Designing a minibinder against a histidine kinase from Nitrososphaerota

Target histidine kinase: MTTAIVIDDVDTVDVFCEYLDLKNIQVLGRGHNGKSAVELYEKYRPDVVFLDLMMPEYDGFYGLENIRKVNPDSKVVIITADLRDDTAKRLSDLKPNRVFIKPYDIDKITQLLEKI

Starting binder: SEEVEVELKSDVARVVLKRRRGGKVIVIIEADEGENAEDYEAIVIDLDLGKELSKSEVRRFVPFGSPKYIPLLIRSSSKRLHVILRRKPQ

Co-folded model of the target and the binder:
Amino acid sequence: MTTAIVIDDVDTVDVFCEYLDLKNIQVLGRGHNGKSAVELYEKYRPDVVFLDLMMPEYDGFYGLENIRKVNPDSKVVIITADLRDDTAKRLSDLKPNRVFIKPYDIDKITQLLEKI
Amino acid sequence: SEEVEVELKSDVARVVLKRRRGGKVIVIIEADEGENAEDYEAIVIDLDLGKELSKSEVRRFVPFGSPKYIPLLIRSSSKRLHVILRRKPQ
């Protein structure tokens, strides 16, 4: 069973995790900022991280960068509504495994997990 | 966790998941083949209170589920909810 952590605002996490449950993906932890993302990654070493960019205090860039320091081979999927130009530049340097711009087709998640 | 009954009166979709998380109910509705979930808006009736829930009490998660699913987060302590799908105006 594929394992994951999910890092976003509380309501988004609640709904997204029910979708992952429908797709038989085991959620090991839920977080709401980039710092908790790193802590959960260190604790659980999940197969995949679902990470939002726009979070208060510790954002998704912080989370992605520091998770990659923990494990350079970590699999991090960014899900964001942030379309700013500097976001694209920062992501090109950090090289997440996939970026989904909200809104997106949730069935693409299943397809992605089969390939990464 | 507490059970919740979710009734959907629709000939274009069906409920595929309902789950209570305390004061929140998560409902995932799947559009029938040939339908586009984006054509519909959801109205939620709290059957225990006998009222239609406001937009602040029902959140649709447009970021995912489209065009196949209508994922709802409903802020309600009710044990009985009724969902109505209405075709969006153009």
């Amino acid at each position: 069973m594929t394992t994951a952590i999910v890092i976003d605002d509380v309501d988004t996490v609640d709904v997204f995790c029910e979708y992952l449950d429908l797709k038989n993906i085991q959620v090991l932890g839920r977080g709401h900022n980039g710092k908790s993302a790193v802590e959960l990654y260190e604790k659980y070493r999940p197969d995949v991280v679902f990470l939002d960019l726009m979070m208060p205090e510790y954002d998704g860039f912080y989370g992605l960068e520091n998770i990659r320091k923990v494990n350079p081979d970590s699999k991090v999927v960014i899900i964001t509504a942030d379309l700013r130009d500097d976001t694209a530049k920062r992501l090109s340097d950090l090289k997440p495994n996939r970026v989904f711009i909200k809104p997106y087709d949730i069935d693409k998640i299943t397809q992605l997990l089969e390939k990464i | 966790s507490e059970e919740v009954e979710v009734e959907l009166k629709s000939d274009v979709a069906r409920v595929v998941l309902k789950r209570r998380r305390g004061g929140k109910v998560i409902v995932i509705i799947e559009a029938d083949e040939g339908e586009n979930a984006e054509d519909y808006e959801a109205i939620v009736i709290d059957l225990d209170l006998g009222k239609e829930l406001s937009k602040s009490e029902v959140r649709r998660f447009v970021p995912f589920g489209s065009p196949k699913y209508i994922p709802l987060l409903i802020r309600s302590s009710s044990k009985r909810l009724h969902v109505i799908l209405r075709r969006k105006p153009q």

All structures and effects on binding here are computed predictions, not measurements.

1. Problem: The starting binder is the first parent sequence. What does Arg21Trp+Lys24Arg, on its strands 2 and 3, do? Solution: Predicted affinity falls sharply. In the parent sequence, Arg21 forms a salt bridge with target Asp14, and Lys24 with target Asp11 and Asp14. The variant cannot be placed reliably on the target, so its contacts offer no explanation.

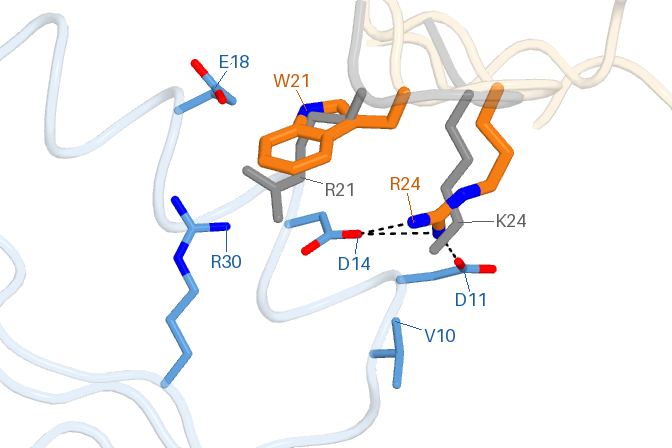
Arg21Trp+Lys24Arg near target Asp11, Asp14 and Glu18, with old side chains gray, new ones orange and target residues blue. These views use one predicted model apiece and draw its polar contacts as dashes; only those that persist from model to model count as bonds in the text.

2. Problem: How does the binder fare with Arg21Tyr+Phe61Tyr, on strand 2 and in a loop? Solution: It is predicted to bind more weakly. Tyr21 trades the salt bridge with target Asp14 for hydrogen bonds to target Glu18 and Arg30. Tyr61 still touches target Thr12 and Val15 but leaves Asp11. Either substitution could be responsible.

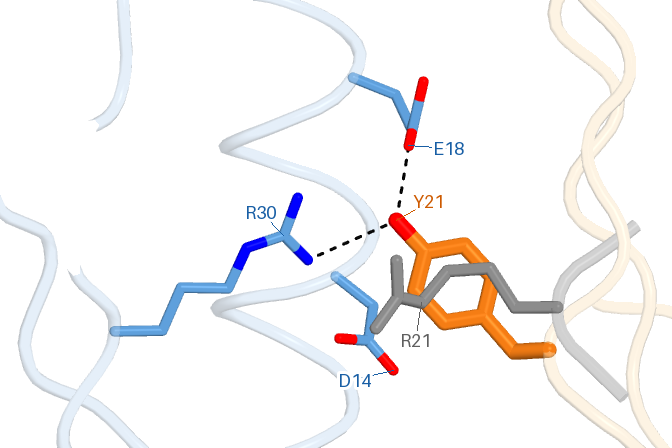
Arg21Tyr with target Asp14, Glu18 and Arg30.

3. Problem: What follows from Arg21Met+Tyr69Phe, on strands 2 and 7? Solution: The modelled interface deteriorates. Phe69 keeps tyrosine's packing against target Tyr19 and Ile106. Met21 touches target Asp14 without pairing with its charge, and binder Arg19 loses its salt bridge to target Asp21, so reduced charge pairing may contribute.

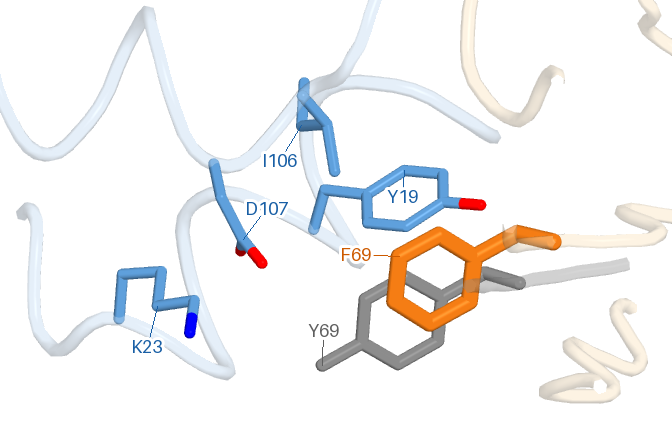
Tyr69Phe with target Tyr19, Lys23, Ile106 and Asp107.

4. Problem: What about Lys24His+Pro71Glu, on strands 3 and 7? Solution: The pair is predicted to be very harmful, and no dependable bound structure emerges. Mostly neutral histidine would probably weaken the pairing with target Asp11 and Asp14. Glutamate may also bring charge near nonpolar target Val15, which Pro71 only grazes.

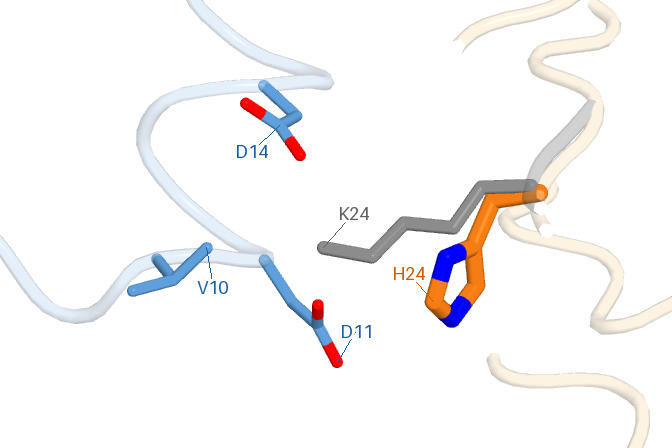
Lys24His, overlaid on the parent sequence's pose, with target Val10, Asp11 and Asp14.

5. Problem: How does Leu17Arg+Val62Pro, on strand 2 and in the loop, compare? Solution: Predicted affinity rises, and this becomes the parent sequence. Leu17 merely rests against target Glu18, whereas Arg17 forms salt bridges with target Glu18 and Asp21 and reaches Leu22. Binder position 62 hardly meets target Pro103 either way, and binder Phe64 gains contact with target Thr12. A long, positive side chain beside acidic residues is the likelier cause, though it is not tested alone.

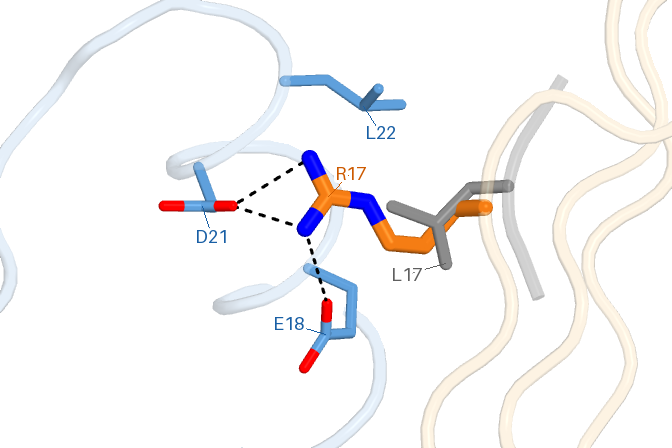
Leu17Arg with target Glu18, Asp21 and Leu22.

6. Problem: What is the effect of Arg19Phe+Arg59Lys, on strands 2 and 6? Solution: It is expected to reduce affinity. Phe19 still lies against target Glu18 but cannot keep arginine's salt bridges to target Glu18 and Asp21. Lys59 remains positive yet loses the bridge to target Asp11, perhaps because lysine has less reach.

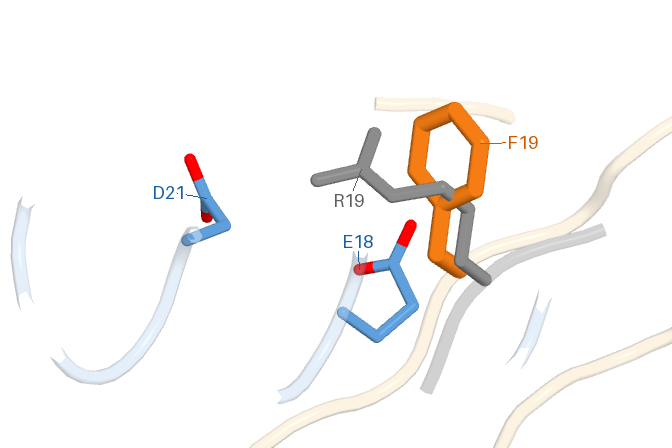
Arg19Phe with target Glu18 and Asp21.

7. Problem: What happens with Gly65Ile+Pro71Phe, in the loop and on strand 7? Solution: The modelled interface improves, and both substitutions are carried forward. Gly65 scarcely reaches the target, but Ile65 packs against target Pro103 and Tyr104 and makes backbone hydrogen bonds with Tyr104 and Ile106. Phe71 keeps proline's contact with target Tyr19 and adds Val15 and Ile106, while binder Tyr69 shifts from target Ile106 to Leu22 and Lys23. Together the larger side chains seem to fill a hydrophobic patch.

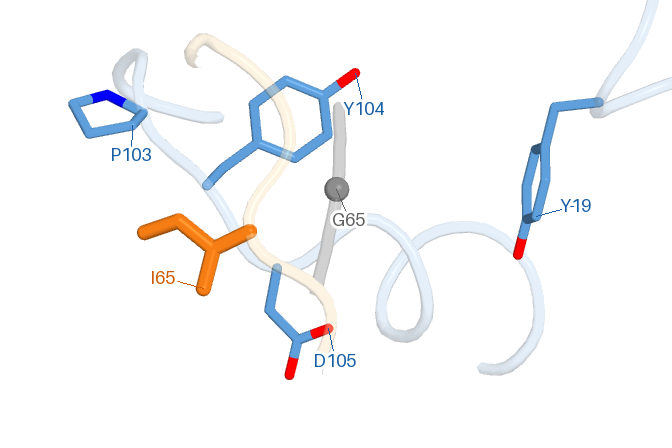
Gly65Ile with target Tyr19, Pro103, Tyr104 and Asp105.

8. Problem: Where does Arg17Tyr+Tyr69Trp, on strands 2 and 7, lead? Solution: Predicted affinity falls. Tyr17 offers hydrogen bonds to target Glu18 and Asp21 in place of salt bridges. Trp69 gains a hydrogen bond to target Asp107 but gives up target Tyr19 and Lys23. The new contacts apparently do not repay the losses.

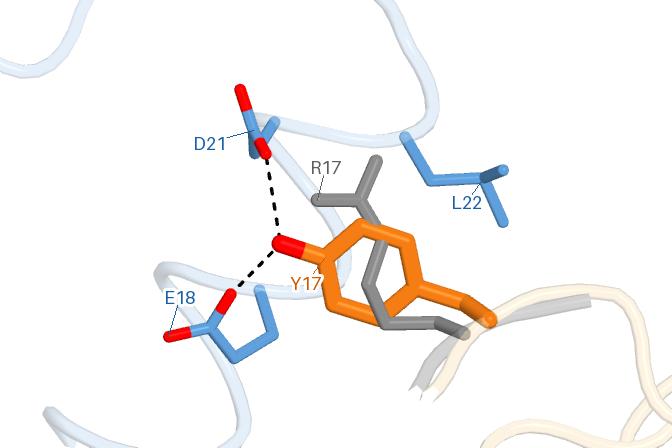
Arg17Tyr with target Glu18, Asp21 and Leu22.

9. Problem: What does Phe61Met+Pro63Glu, within the loop, do? Solution: The variant is predicted to bind more tightly and becomes the parent sequence. Met61 keeps only target Val15, releasing Asp11 and Thr12. Glu63 retains proline's backbone hydrogen bond with target Tyr104, adding a salt bridge to target Lys102 and a hydrogen bond to Thr12. These gains plausibly outweigh repulsion from nearby target Asp8 and Asp9.

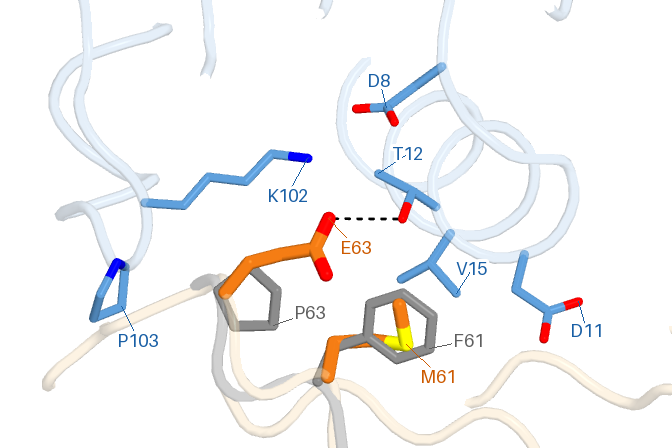
Phe61Met+Pro63Glu with target Asp8, Thr12, Val15 and Lys102.

10. Problem: How does Arg17Trp+Ile26Leu, on strands 2 and 3, turn out? Solution: The modelled interface deteriorates greatly. Trp17 hydrogen-bonds to target Glu18, but the salt bridges to target Glu18 and Asp21 vanish. Leu26 loses isoleucine's contact with target Val15, and binder Ile28 leaves target Tyr19. Both charge pairing and hydrophobic fit appear to suffer.

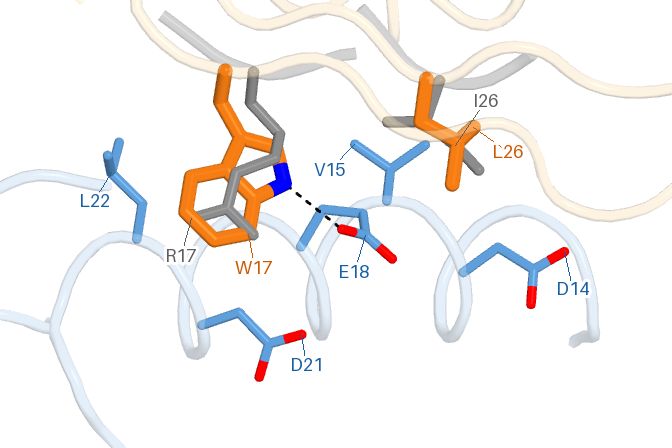
Arg17Trp+Ile26Leu with target Val15, Glu18 and Asp21.

11. Problem: What if the loop takes Met61Phe+Glu63Ser? Solution: This is predicted to be harmful. Phe61 regains target Asp11 and Thr12. Ser63 keeps the backbone bond to target Tyr104 but lacks glutamate's salt bridge to Lys102 and hydrogen bond to Thr12, suggesting that those links matter. Binder Ser66 also loses its hydrogen bond to target Asp107.

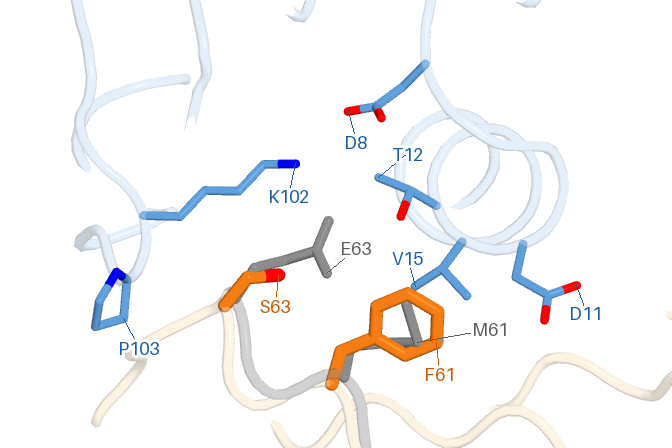
Met61Phe+Glu63Ser with target Asp11, Thr12, Val15 and Lys102.

12. Problem: What comes of Arg19Lys+Leu73Trp, on strands 2 and 7? Solution: Predicted affinity falls steeply. Despite its charge, Lys19 does not keep the salt bridges to target Glu18 and Asp21. Trp73 adds target Thr12 to leucine's contacts with Asp11 and Val15, but binder Lys24 loses its bridge to target Asp11. The bulky ring may be disturbing its neighbours.

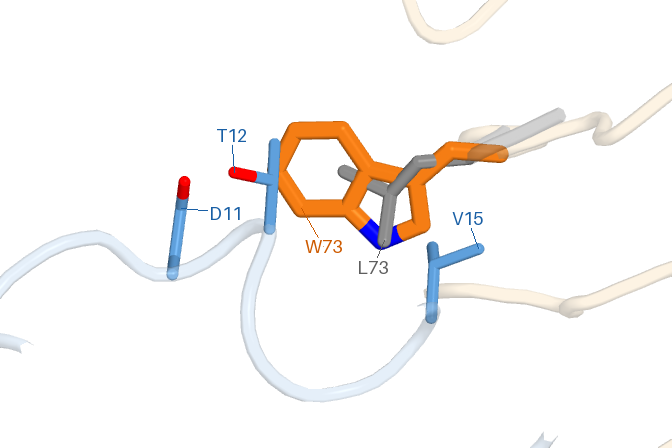
Leu73Trp with target Asp11, Thr12 and Val15.

13. Problem: How does the binder respond to Arg17Lys+Arg21Ile, both on strand 2? Solution: Predicted affinity is about unchanged, and the parent sequence stays. Lys17 preserves the salt bridges to target Glu18 and Asp21. Ile21 touches target Asp14 without a salt bridge, but also removes a positive charge near target Arg30. Arg21 thus appears replaceable, at least alongside Lys17.

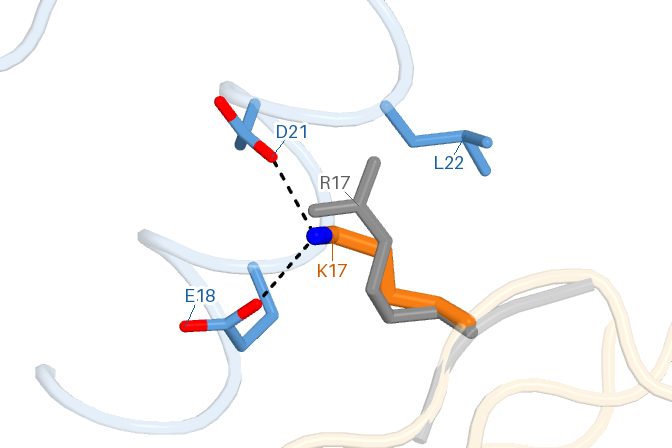
Arg17Lys with target Glu18, Asp21 and Leu22.

14. Problem: What does Met61Leu+Glu63Ser do in the loop? Solution: The variant is predicted to bind more weakly. Leu61 meets target Val15 as methionine does. As in round 11, Ser63 forfeits the polar links to target Lys102 and Thr12, and binder Ser66 lets go of target Asp107. The repetition points to position 63, although both rounds also alter position 61.

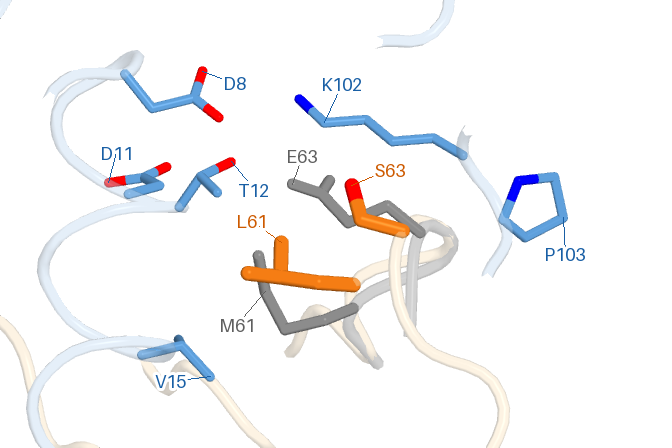
Met61Leu+Glu63Ser with target Thr12, Val15 and Lys102.

15. Problem: What results from Arg17Asn+Ile28Tyr, on strands 2 and 3? Solution: The pair is expected to reduce affinity greatly. Short, neutral Asn17 loses the salt bridges and only brushes target Glu18. Tyr28 keeps isoleucine's contacts with target Glu18, Tyr19 and Leu22 and hydrogen-bonds to the backbone of Val15 and Tyr19, but binder Val16 parts from target Leu22. Lost charge, added bulk or both may be the cause.

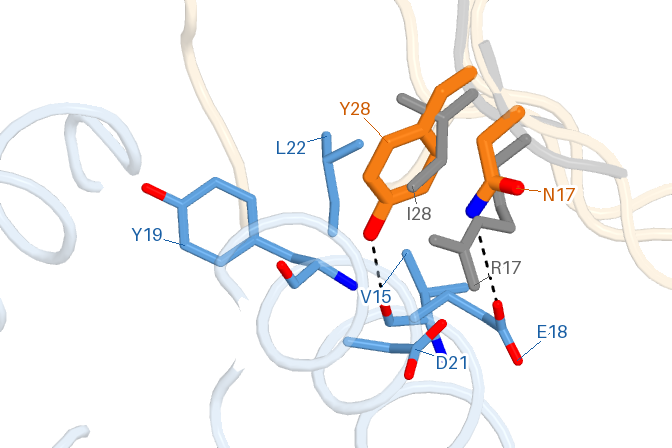
Arg17Asn+Ile28Tyr with target Val15, Glu18, Tyr19 and Asp21.

16. Problem: How does Ile26Glu+Glu63Leu, on strand 3 and in the loop, fare? Solution: The modelled interface deteriorates severely. Glu26 puts a negative charge beside target Asp14 and Glu18, where isoleucine provides neutral packing, and is probably repelled. Leu63 touches target Thr12 and Lys102 but cannot make glutamate's polar bonds to them.

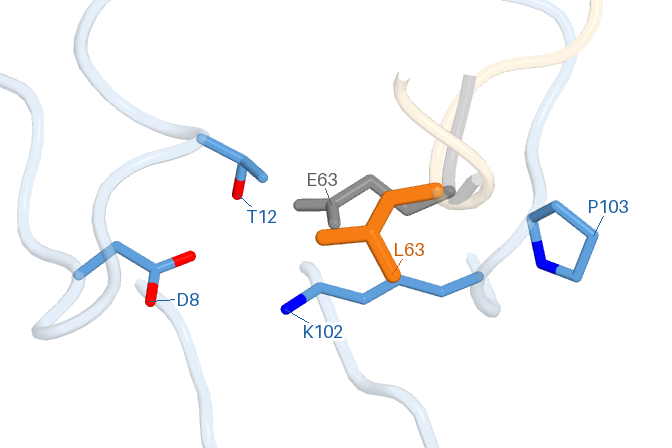
Glu63Leu with target Asp8, Thr12, Lys102 and Pro103.

The best design comes from round 9 and carries Leu17Arg+Phe61Met+Val62Pro+Pro63Glu+Gly65Ile+Pro71Phe. Its interface is confidently modelled, and it is predicted to bind far more tightly than the start.

Final binder: SEEVEVELKSDVARVVRKRRRGGKVIVIIEADEGENAEDYEAIVIDLDLGKELSKSEVRRMPEFISPKYIFLLIRSSSKRLHVILRRKPQ

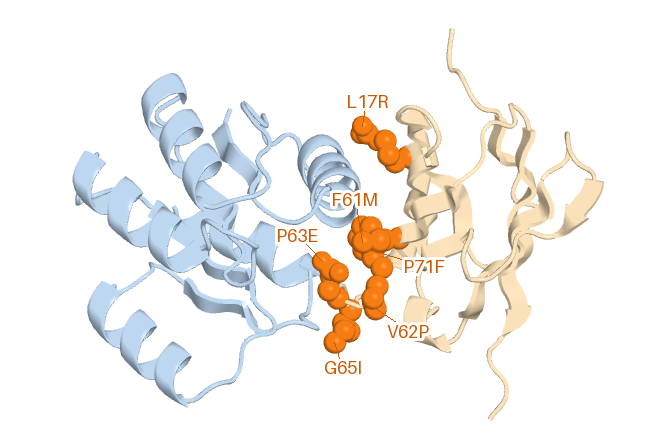
The final complex, with the target pale blue, the binder pale orange and substituted side chains as orange spheres.

The predictions favor positive side chains facing the target's acidic helix. Binder Arg17 and Arg19 pair with target Glu18 and Asp21, while binder Lys24, Arg59 and Arg75 gather around target Asp11. Lysine appears acceptable at binder position 17 but loses the salt bridges at 19 and 59. The charge at 21 seems less essential.

They also favor hydrophobic cover for target Val15, Tyr19, Tyr104 and Ile106, supplied by binder Ile26, Ile28, Met61, Phe64, Ile65, Phe71 and Leu73. The binder loop does best with backbone hydrogen bonds to target Tyr104 and Ile106, and with glutamate at its position 63 reaching target Lys102 and Thr12.

In the binder, the predictions argue against neutral residues at 17, 19, 24 and 63, acids at 26 and 71, and large aromatic rings at 21, 28 and 73. Because every round pairs its substitutions, these preferences for single positions remain inferences.